# Tuning a nanobody against a DUF6950 protein

The target is a DUF6950 domain-containing protein from a marine sediment metagenome.

Target sequence: MSSLRIKRLPDWPIRLNEYIVKAQSEQFDLGTHDCCTFAAGAVEAMTGVDPMADFRGKYDGWKSALKALKKIGKGELYDTLKDKFGEPLRGVYAHKGDVVMYEDCCGIYLSRFGMFIGENGIAYVRLRHLEHTFRIPY

Starting nanobody (numbered sequentially, not by an antibody scheme): QVQLQESGGGLVQAGGSLRLSCAGSGRTSDIVSVAWFRQAPGKEREFVSSIIFLVGILVYRDSVKGRFTIARDNAANAVYLQMNSLKPEDTAVYYCAAKVYEREDYYWGQGTQVTVSS

This is the structural model for those sequences.
């Protein structure tokens, strides 16, 4: 059972595309532009709800990020996402706009791949390598 | 295992046009996006434009919007940057760069010089 009650807005595909365009030029910065804030921003664009509102301003480095997961989240990223979005499906069942996981990072599924923001730039991970998908409700 | 070769650079007067080409070889089926960057002497390399394949998302640096157009030609295995209304501040070495699946790093071309005279 998810702790968030969210639903995609009717024009969510347009909102997602505009968000992706904006995010392409932003620099990696833990706490303001990282894999989690990127995924959360996409969810907010599609639904109007910021799924990491409770995390905003609470971390700016890896040590503070891990502390925030323990204090605010459910310990680890996977369990935190599960609490917020509910039980995941296997990654291969991803739909455009779902939150996906790969190597302890979260991202957004587009068409045949998930998009992730890493320290060294954007990574695109093919559907078959995605580990979990969290359905963002229609 | 992806190699990129830029072409189409040169000298042009302000207001003119050039079309840059980025030809890919090797395992080009692994390429998910191509971007153009540029670097003027004494300046940092800056993003110009990109295309994400399959989803058709095109991105432009604000200063080139409406003047530059990025496009993919699958038949030629190439990505083009059409540069119109060129200004002296567009003078730079232009690089194409490809991202392949599951890698954060770009594969870079060698660069092509674009010089816009006033």
């Amino acid at each position: 059972m998810s702790s968030l009650r969210i639903k995609r807005l009717p024009d969510w595909p347009i909102r997602l595309n505009e968000y992706i365009v904006k995010a392409q030029s932003e620099q990696f910065d833990l706490g303001t532009h990282d894999c989690c804030t990127f995924a959360a921003g996409a969810v907010e664009a599609m639904t109007g709800v910021d799924p990491m509102a409770d995390f905003r301003g609470k971390y700016d480095g890896w040590k503070s990020a891990l502390k925030a997961l323990k204090k605010i989240g459910k310990g680890e990223l996977y369990d935190t996402l599960k609490d917020k979005f509910g039980e995941p499906l296997r990654g291969v069942y991803a739909h455009k706009g779902d939150v996906v996981m790969y190597e302890d990072c979260c991202g957004i599924y587009l068409s045949r791949f998930g998009m992730f923001i890493g320290e060294n730039g954007i990574a695109y991970v093919r559907l078959r390598h995605l580990e979990h998908t969290f359905r963002i409700p229609y | 295992q992806v190699q990129l070769q830029e072409s189409g650079g040169g000298l042009v007067q302000a207001g003119g046009s050039l079309r840059l080409s980025c030809a890919g070889s090797g395992r080009t089926s692994d390429i998910v996006s191509v971007a153009w960057f540029r670097q003027a002497p004494g300046k940092e390399r800056e993003f110009v434009s990109s295309i994400i394949f399959l989803v058709g998302i095109l991105v432009y640096r604000d200063s080139v919007k409406g003047r530059f157009t990025i496009a993919r030609d699958n038949a030629a295995n190439a990505v083009y940057l059409q540069m119109n209304s060129l200004k002296p501040e567009d003078t730079a070495v232009y690089y194409c760069a490809a991202k392949v699946y599951e890698r954060e790093d770009y594969y870079w071309g060698q660069g092509t010089q674009v010089t816009v005279s006033s």

All structures and binding effects here are model predictions, and experiments might show something different.

## 1. What does Y to V at position 101 do?

Result: The variant ranks far lower than the starting design, which remains the baseline. In the binder's CDR3 loop, Y101 rests against target F113, Y124 and R126. With valine, the nanobody can no longer be placed reliably, probably because a short, branched side chain cannot cover the same surface as a ring.

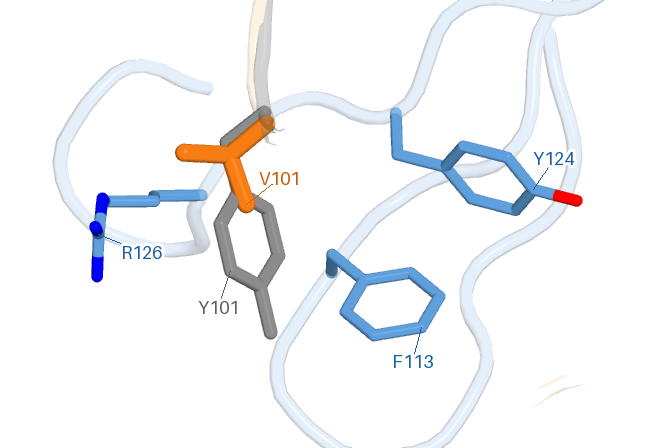
Y to V at position 101, with the old side chain in gray, the new one in orange, and target F113, Y124 and R126 in blue. These views use one predicted model apiece and draw its polar contacts as dashes; some don't hold up in repeat predictions, and the text doesn't count them.

## 2. How about K to Y at position 99?

Result: Predicted binding is greatly reduced. CDR3's K99 lies against target I122 and Y124 and hydrogen bonds to the I122 backbone. The variant has no dependable bound structure, suggesting that a rigid ring cannot reproduce lysine's flexible reach.

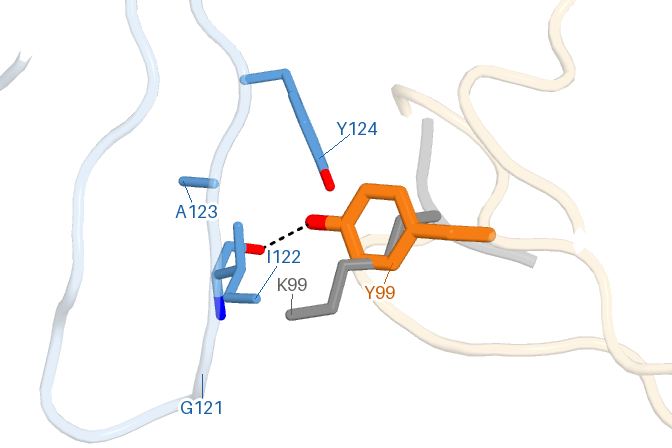
K to Y at position 99, beside target G121, I122, A123 and Y124.

## 3. What follows from S to T at position 33 and S to P at position 50?

Result: The pair is predicted to be severely damaging. S33 in CDR1 only grazes target Y124, as S50 in CDR2 does target Q24, so their contacts hardly explain why the binding arrangement becomes uncertain. Proline might distort the binder's backbone, but its effect is not isolated.

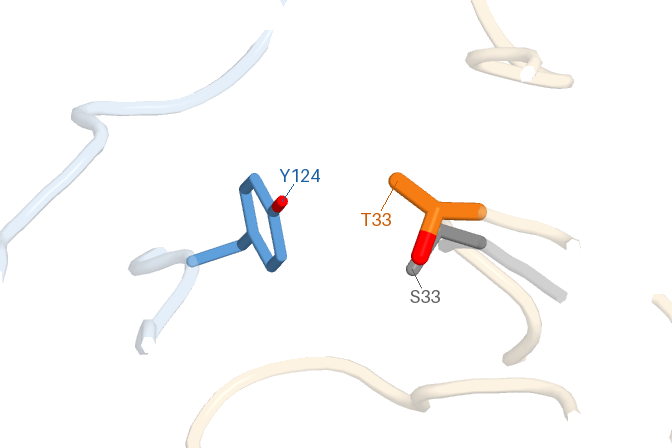
S to T at position 33, near target Y124.

## 4. What about V to I at position 55, E to L at position 102 and R to E at position 103?

Result: Predicted affinity falls sharply, and no convincing complex emerges. In the baseline, CDR2's V55 meets target S111 and F113, while CDR3's R103 makes little contact. Its neighbor E102 forms a salt bridge with target R126 and hydrogen bonds to the backbones of Y124 and R126. Leucine cannot supply that charge, one plausible cost among the three substitutions.

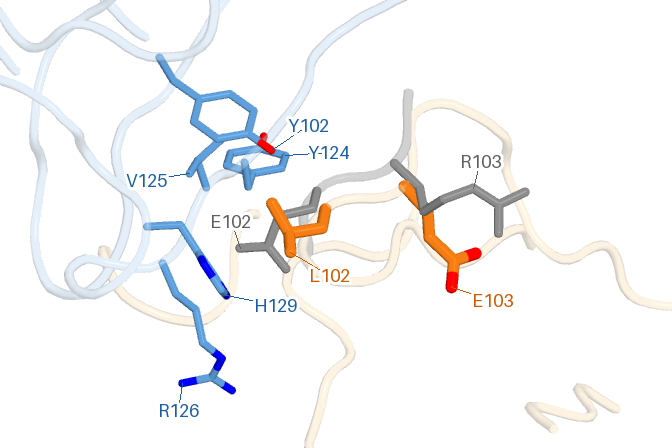
E to L at position 102 and R to E at position 103, with target Y102, Y124, V125, R126 and H129.

## 5. How do L to R at position 58 and D to Y at position 105 fare?

Result: This variant ranks far below the baseline. L58 in CDR2 only brushes target V21, and D105 in CDR3 only brushes target N120. These faint contacts do not explain why the nanobody loses its well-defined placement.

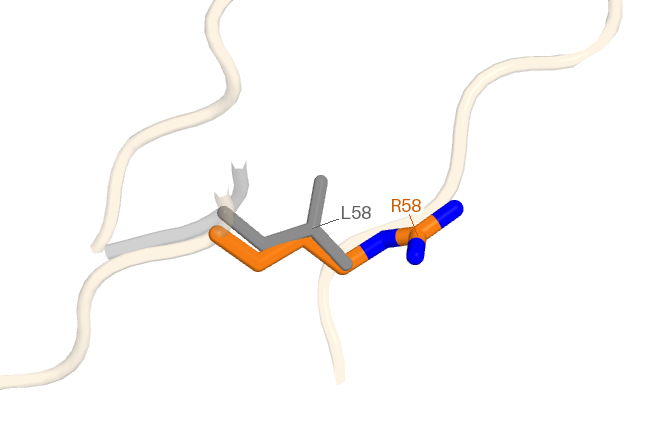
L to R at position 58, with no target residue close enough to draw.

## 6. What happens with L to Q at position 54 and E to T at position 104?

Result: Predicted binding is improved, and this variant becomes the baseline. In CDR2, Q54 keeps leucine's contact with target R112 and adds a hydrogen bond to it. In CDR3, T104 gives up a hydrogen bond to the target N120 side chain, keeps the one to its backbone, and gains contact with G121 and A123.

A polar amide may suit the arginine, and compact threonine may fit closer to the target loop. Either could account for the gain.

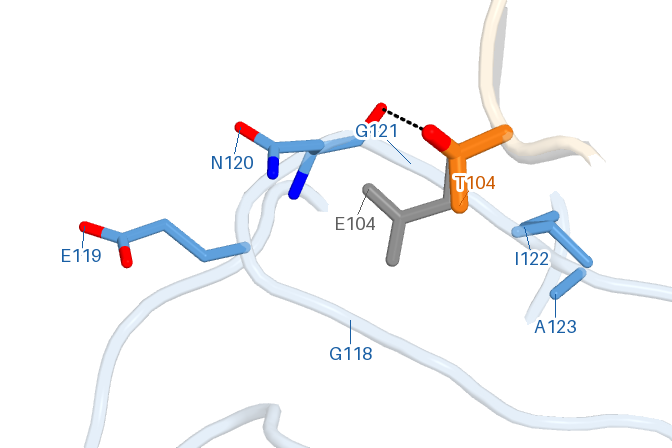
E to T at position 104, beside target residues G118 through A123.

## 7. What comes of L to I at position 58 and Y to Q at position 101?

Result: The substitutions are predicted to destabilize the complex severely, leaving its geometry uncertain. Binder L58 is peripheral, whereas Y101 lies against target F113, Y124 and R126. Together with variant 1, this points to the missing ring as the likelier cause.

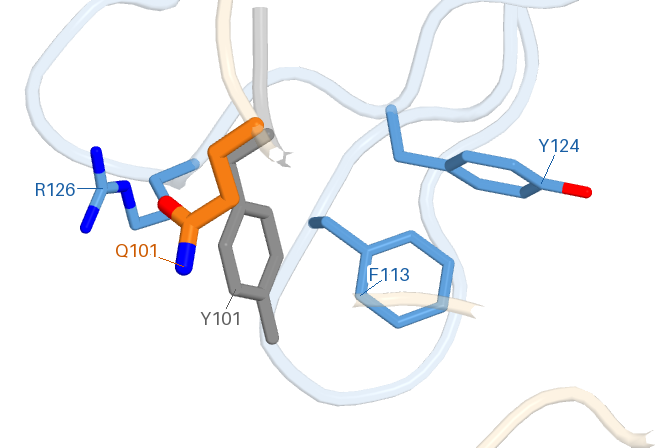
Y to Q at position 101, laid onto the earlier design's pose, with target F113, Y124 and R126.

## 8. What about S to P at position 33, V to L at position 55 and L to I at position 58?

Result: Predicted binding is essentially unchanged, so the baseline stays. Binder P33 sits more firmly against target Y124, L55 trades target S111 for L110 while keeping F113, and I58 remains marginal. Framework residues F37 and F47 also reach target F28.

Binder Q54 gains target F113 but loses its hydrogen bond to R112, and binder K99 and T104 lose contact with target Y124 and G121, respectively. The gains and losses may cancel.

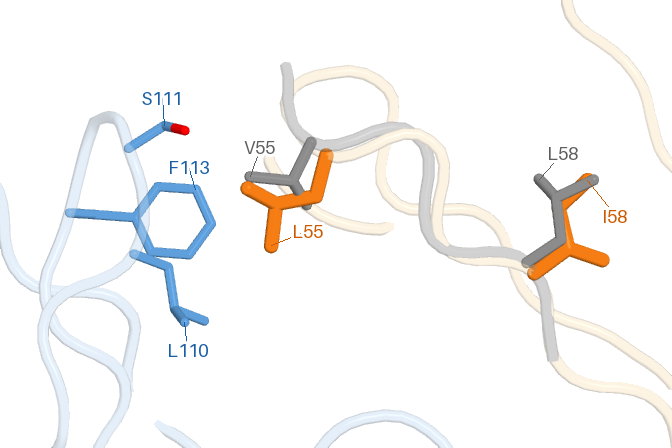
V to L at position 55 and L to I at position 58, with target L110, S111 and F113.

## 9. And S to P at position 33 and V to L at position 55, with I to M at position 57?

Result: The variant ranks higher, and all three substitutions enter the baseline. P33 and L55 make the same contacts as in variant 8. In CDR2, M57 spans I20 and V21 on a target helix, where isoleucine reached only I20. Binder V59 gains target S25, binder I52 loses target Y124, and Q54 again swaps its hydrogen bond for contact with target F113.

Methionine's longer, flexible chain is a likely contributor, although this variant and the previous one also differ at position 58.

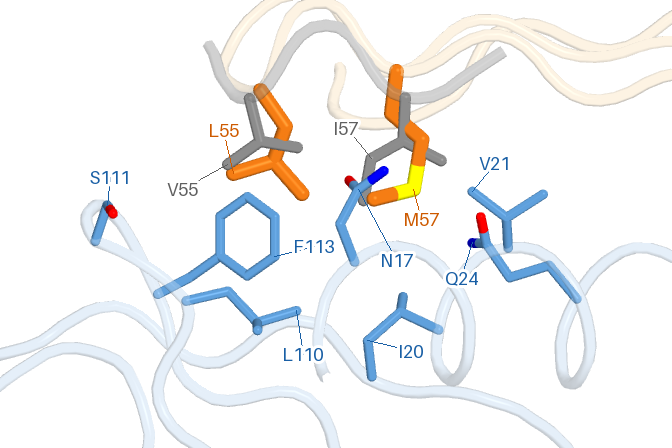
I to M at position 57 and V to L at position 55, with target residues including I20, V21, L110 and F113.

## 10. What do I to W at position 52 and L to E at position 58 do?

Result: Predicted affinity falls, and neither is kept. In the baseline, CDR2's I52 touches target Q24 and F113. Tryptophan reaches I20, Q24, M115 and Y124 but leaves F113, while binder M57 loses both helix contacts. The bulky ring may crowd out its neighbor. Position 58 has no stable contact either way, though its new charge could matter.

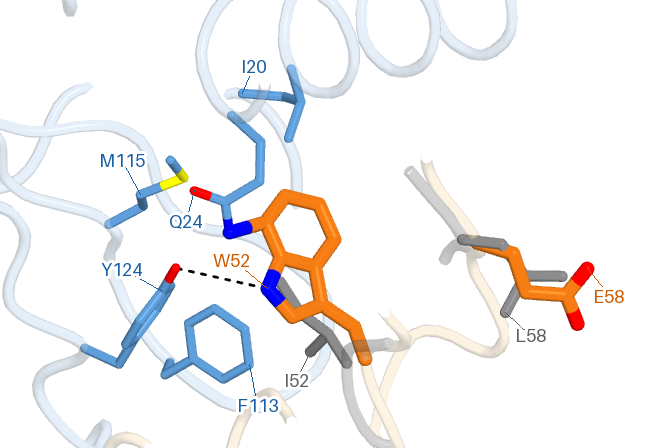
I to W at position 52 and L to E at position 58, with target I20, Q24, F113, M115 and Y124.

## 11. How does F to L at position 53 fare?

Result: The substitution is predicted to be advantageous and joins the baseline. Neither side chain at this CDR2 position consistently touches the target. Elsewhere, binder S50 and V59 gain contact with target F28, while Q54 loses target F113. The benefit therefore looks indirect, perhaps because the smaller residue lets the loop settle differently.

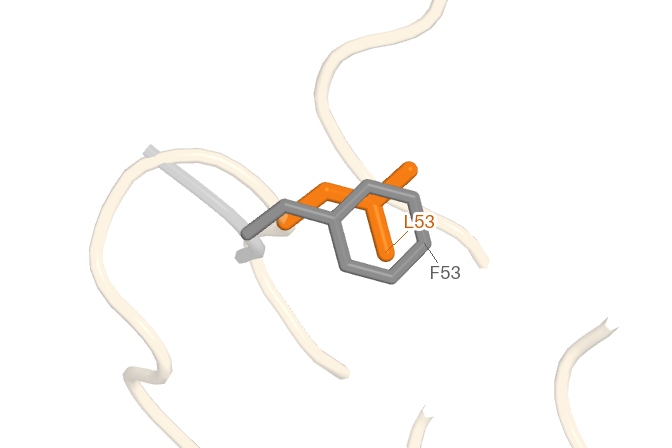
F to L at position 53, with no target residue near enough to show.

## 12. What happens with L to W at position 55 and T to V at position 104?

Result: Predicted binding is much reduced. Binder W55 keeps target L110 and reaches N17 and K96, but abandons F113. Binder S50 and V59 lose target F28, and K99 loses target Y124. V104 still meets target N120 and A123, so an oversized residue at 55 seems the likelier problem, although losing threonine's hydroxyl may contribute.

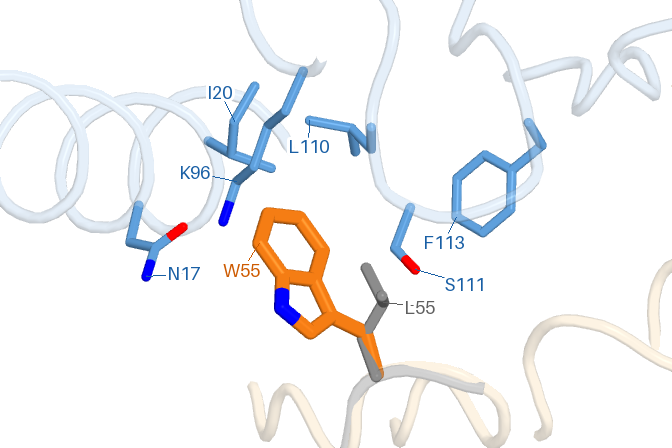
L to W at position 55, with target residues including N17, K96, L110 and F113.

## 13. What follows from M to I at position 57 and E to L at position 102?

Result: The pair ranks far lower. Binder I57 only skims the helix that methionine engaged, and S50 and V59 lose target F28. L102 keeps the backbone hydrogen bond to target Y124 and touches target Y102 and V125, but loses H129 and both polar links to R126. Nonpolar contact seems a poor exchange for those links, though the two substitutions cannot be separated.

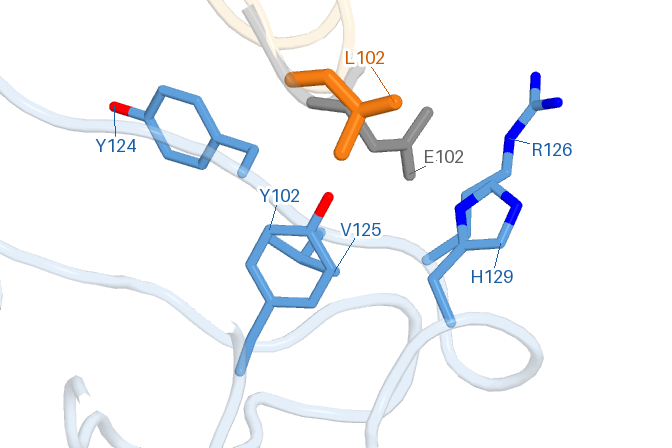
E to L at position 102, with target Y102, Y124, V125, R126 and H129.

## 14. What does Y to F at position 101 do?

Result: It is predicted to be tolerated, ranking about level, and the baseline keeps tyrosine. F101 covers the same target residues, F113, Y124 and R126. Set beside valine and glutamine, this suggests that the ring matters and the hydroxyl is dispensable.

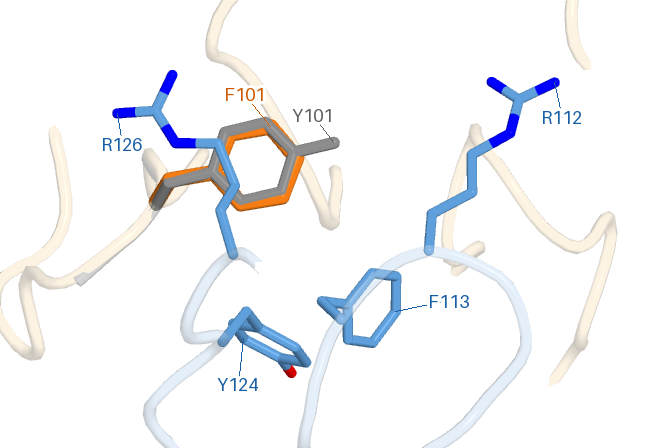
Y to F at position 101, with target R112, F113, Y124 and R126.

## 15. How about L to R at position 58 and R to L at position 103?

Result: Predicted affinity holds about steady, and neither is adopted. Binder position 58 stays at the fringe of target V21, and position 103 at the fringe of target I122. The tolerance of R58 here casts suspicion on Y105 in variant 5, although the surrounding sequence differs.

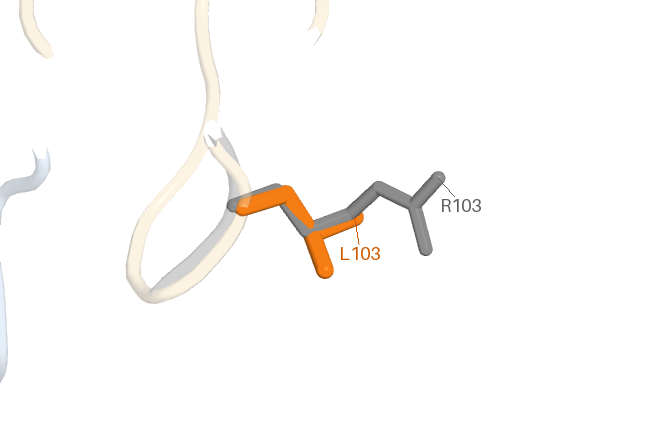
R to L at position 103, with no target residue within drawing range.

## 16. What about V to T at position 32, L to F at position 55 and Y to F at position 101?

Result: The combination is predicted to be highly damaging, with no trustworthy bound arrangement. In the baseline, all three positions touch target F113, and CDR1's V32 also meets target Y124. Since F101 alone is tolerated, the likelier causes are added polarity at 32, added bulk at 55, or their combination around one target ring.

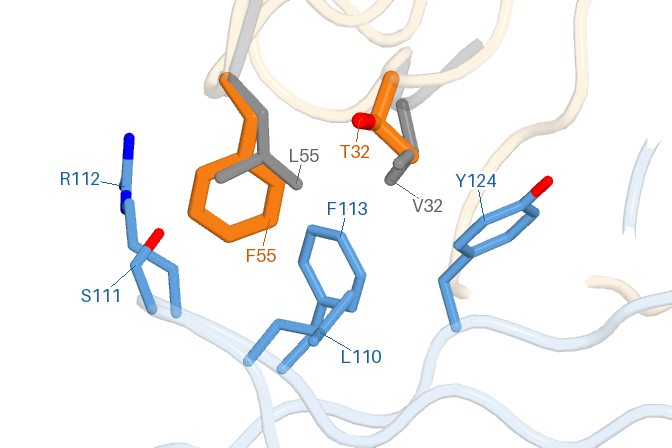
L to F at position 55 and V to T at position 32, laid onto the earlier design's pose, with target residues including L110, F113 and Y124.

## 17. What comes of E to W at position 102 and T to Q at position 104?

Result: The variant ranks far lower, and its position on the target is unresolved. Tryptophan cannot form glutamate's salt bridge with target R126, and glutamine may fit less neatly than threonine against target N120 and A123. Either or both could be responsible.

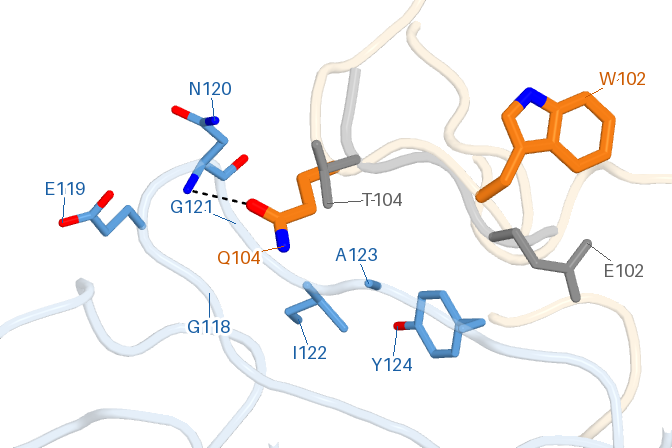
T to Q at position 104 and E to W at position 102, beside target residues G118 through Y124.

## The best design

Variant 11 is the overall best, ranking far above the start with a confidently predicted interface. It carries S to P at position 33, F to L at position 53, L to Q at position 54, V to L at position 55, I to M at position 57 and E to T at position 104.

Final sequence: QVQLQESGGGLVQAGGSLRLSCAGSGRTSDIVPVAWFRQAPGKEREFVSSIILQLGMLVYRDSVKGRFTIARDNAANAVYLQMNSLKPEDTAVYYCAAKVYERTDYYWGQGTQVTVSS

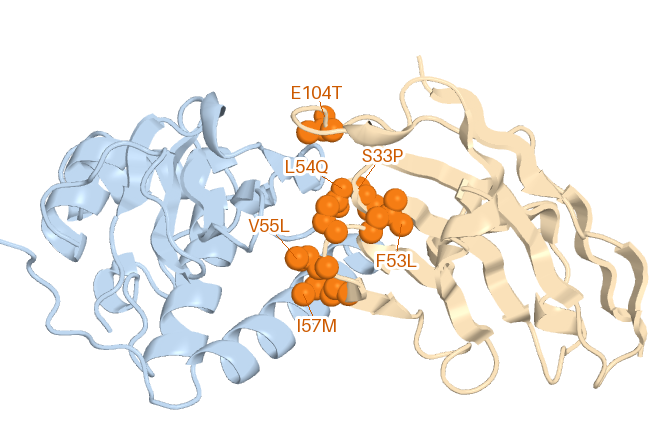
The whole final complex, with the target in pale blue, the binder in pale orange, and side chains that differ from the start as orange spheres.

## What this target wants from a binder

The predictions favor close nonpolar cover over target F113 and Y124. Binder V32, P33, I52 and L55 supply it, together with an aromatic ring, tyrosine or phenylalanine, at 101.

Along target I122 to R126, they favor specific polar partners. Binder K99 hydrogen bonds to the target backbone, E102 pairs its own backbone with target Y124, and both D30 and E102 form salt bridges with target R126.

Around this core, the favored design puts methionine at 57 against target I20 and V21, with binder F47, S50 and V59 meeting target F28. Glutamine at 54 and threonine at 104 are favored as a pair, and leucine at 53 appears to help indirectly.

The predictions argue most directly against losing the ring at 101 or putting tyrosine at 99. Evidence from combined substitutions also discourages removing the acid at 102, placing large aromatics at 52 or 55, and introducing threonine at 32, proline at 50 or tyrosine at 105.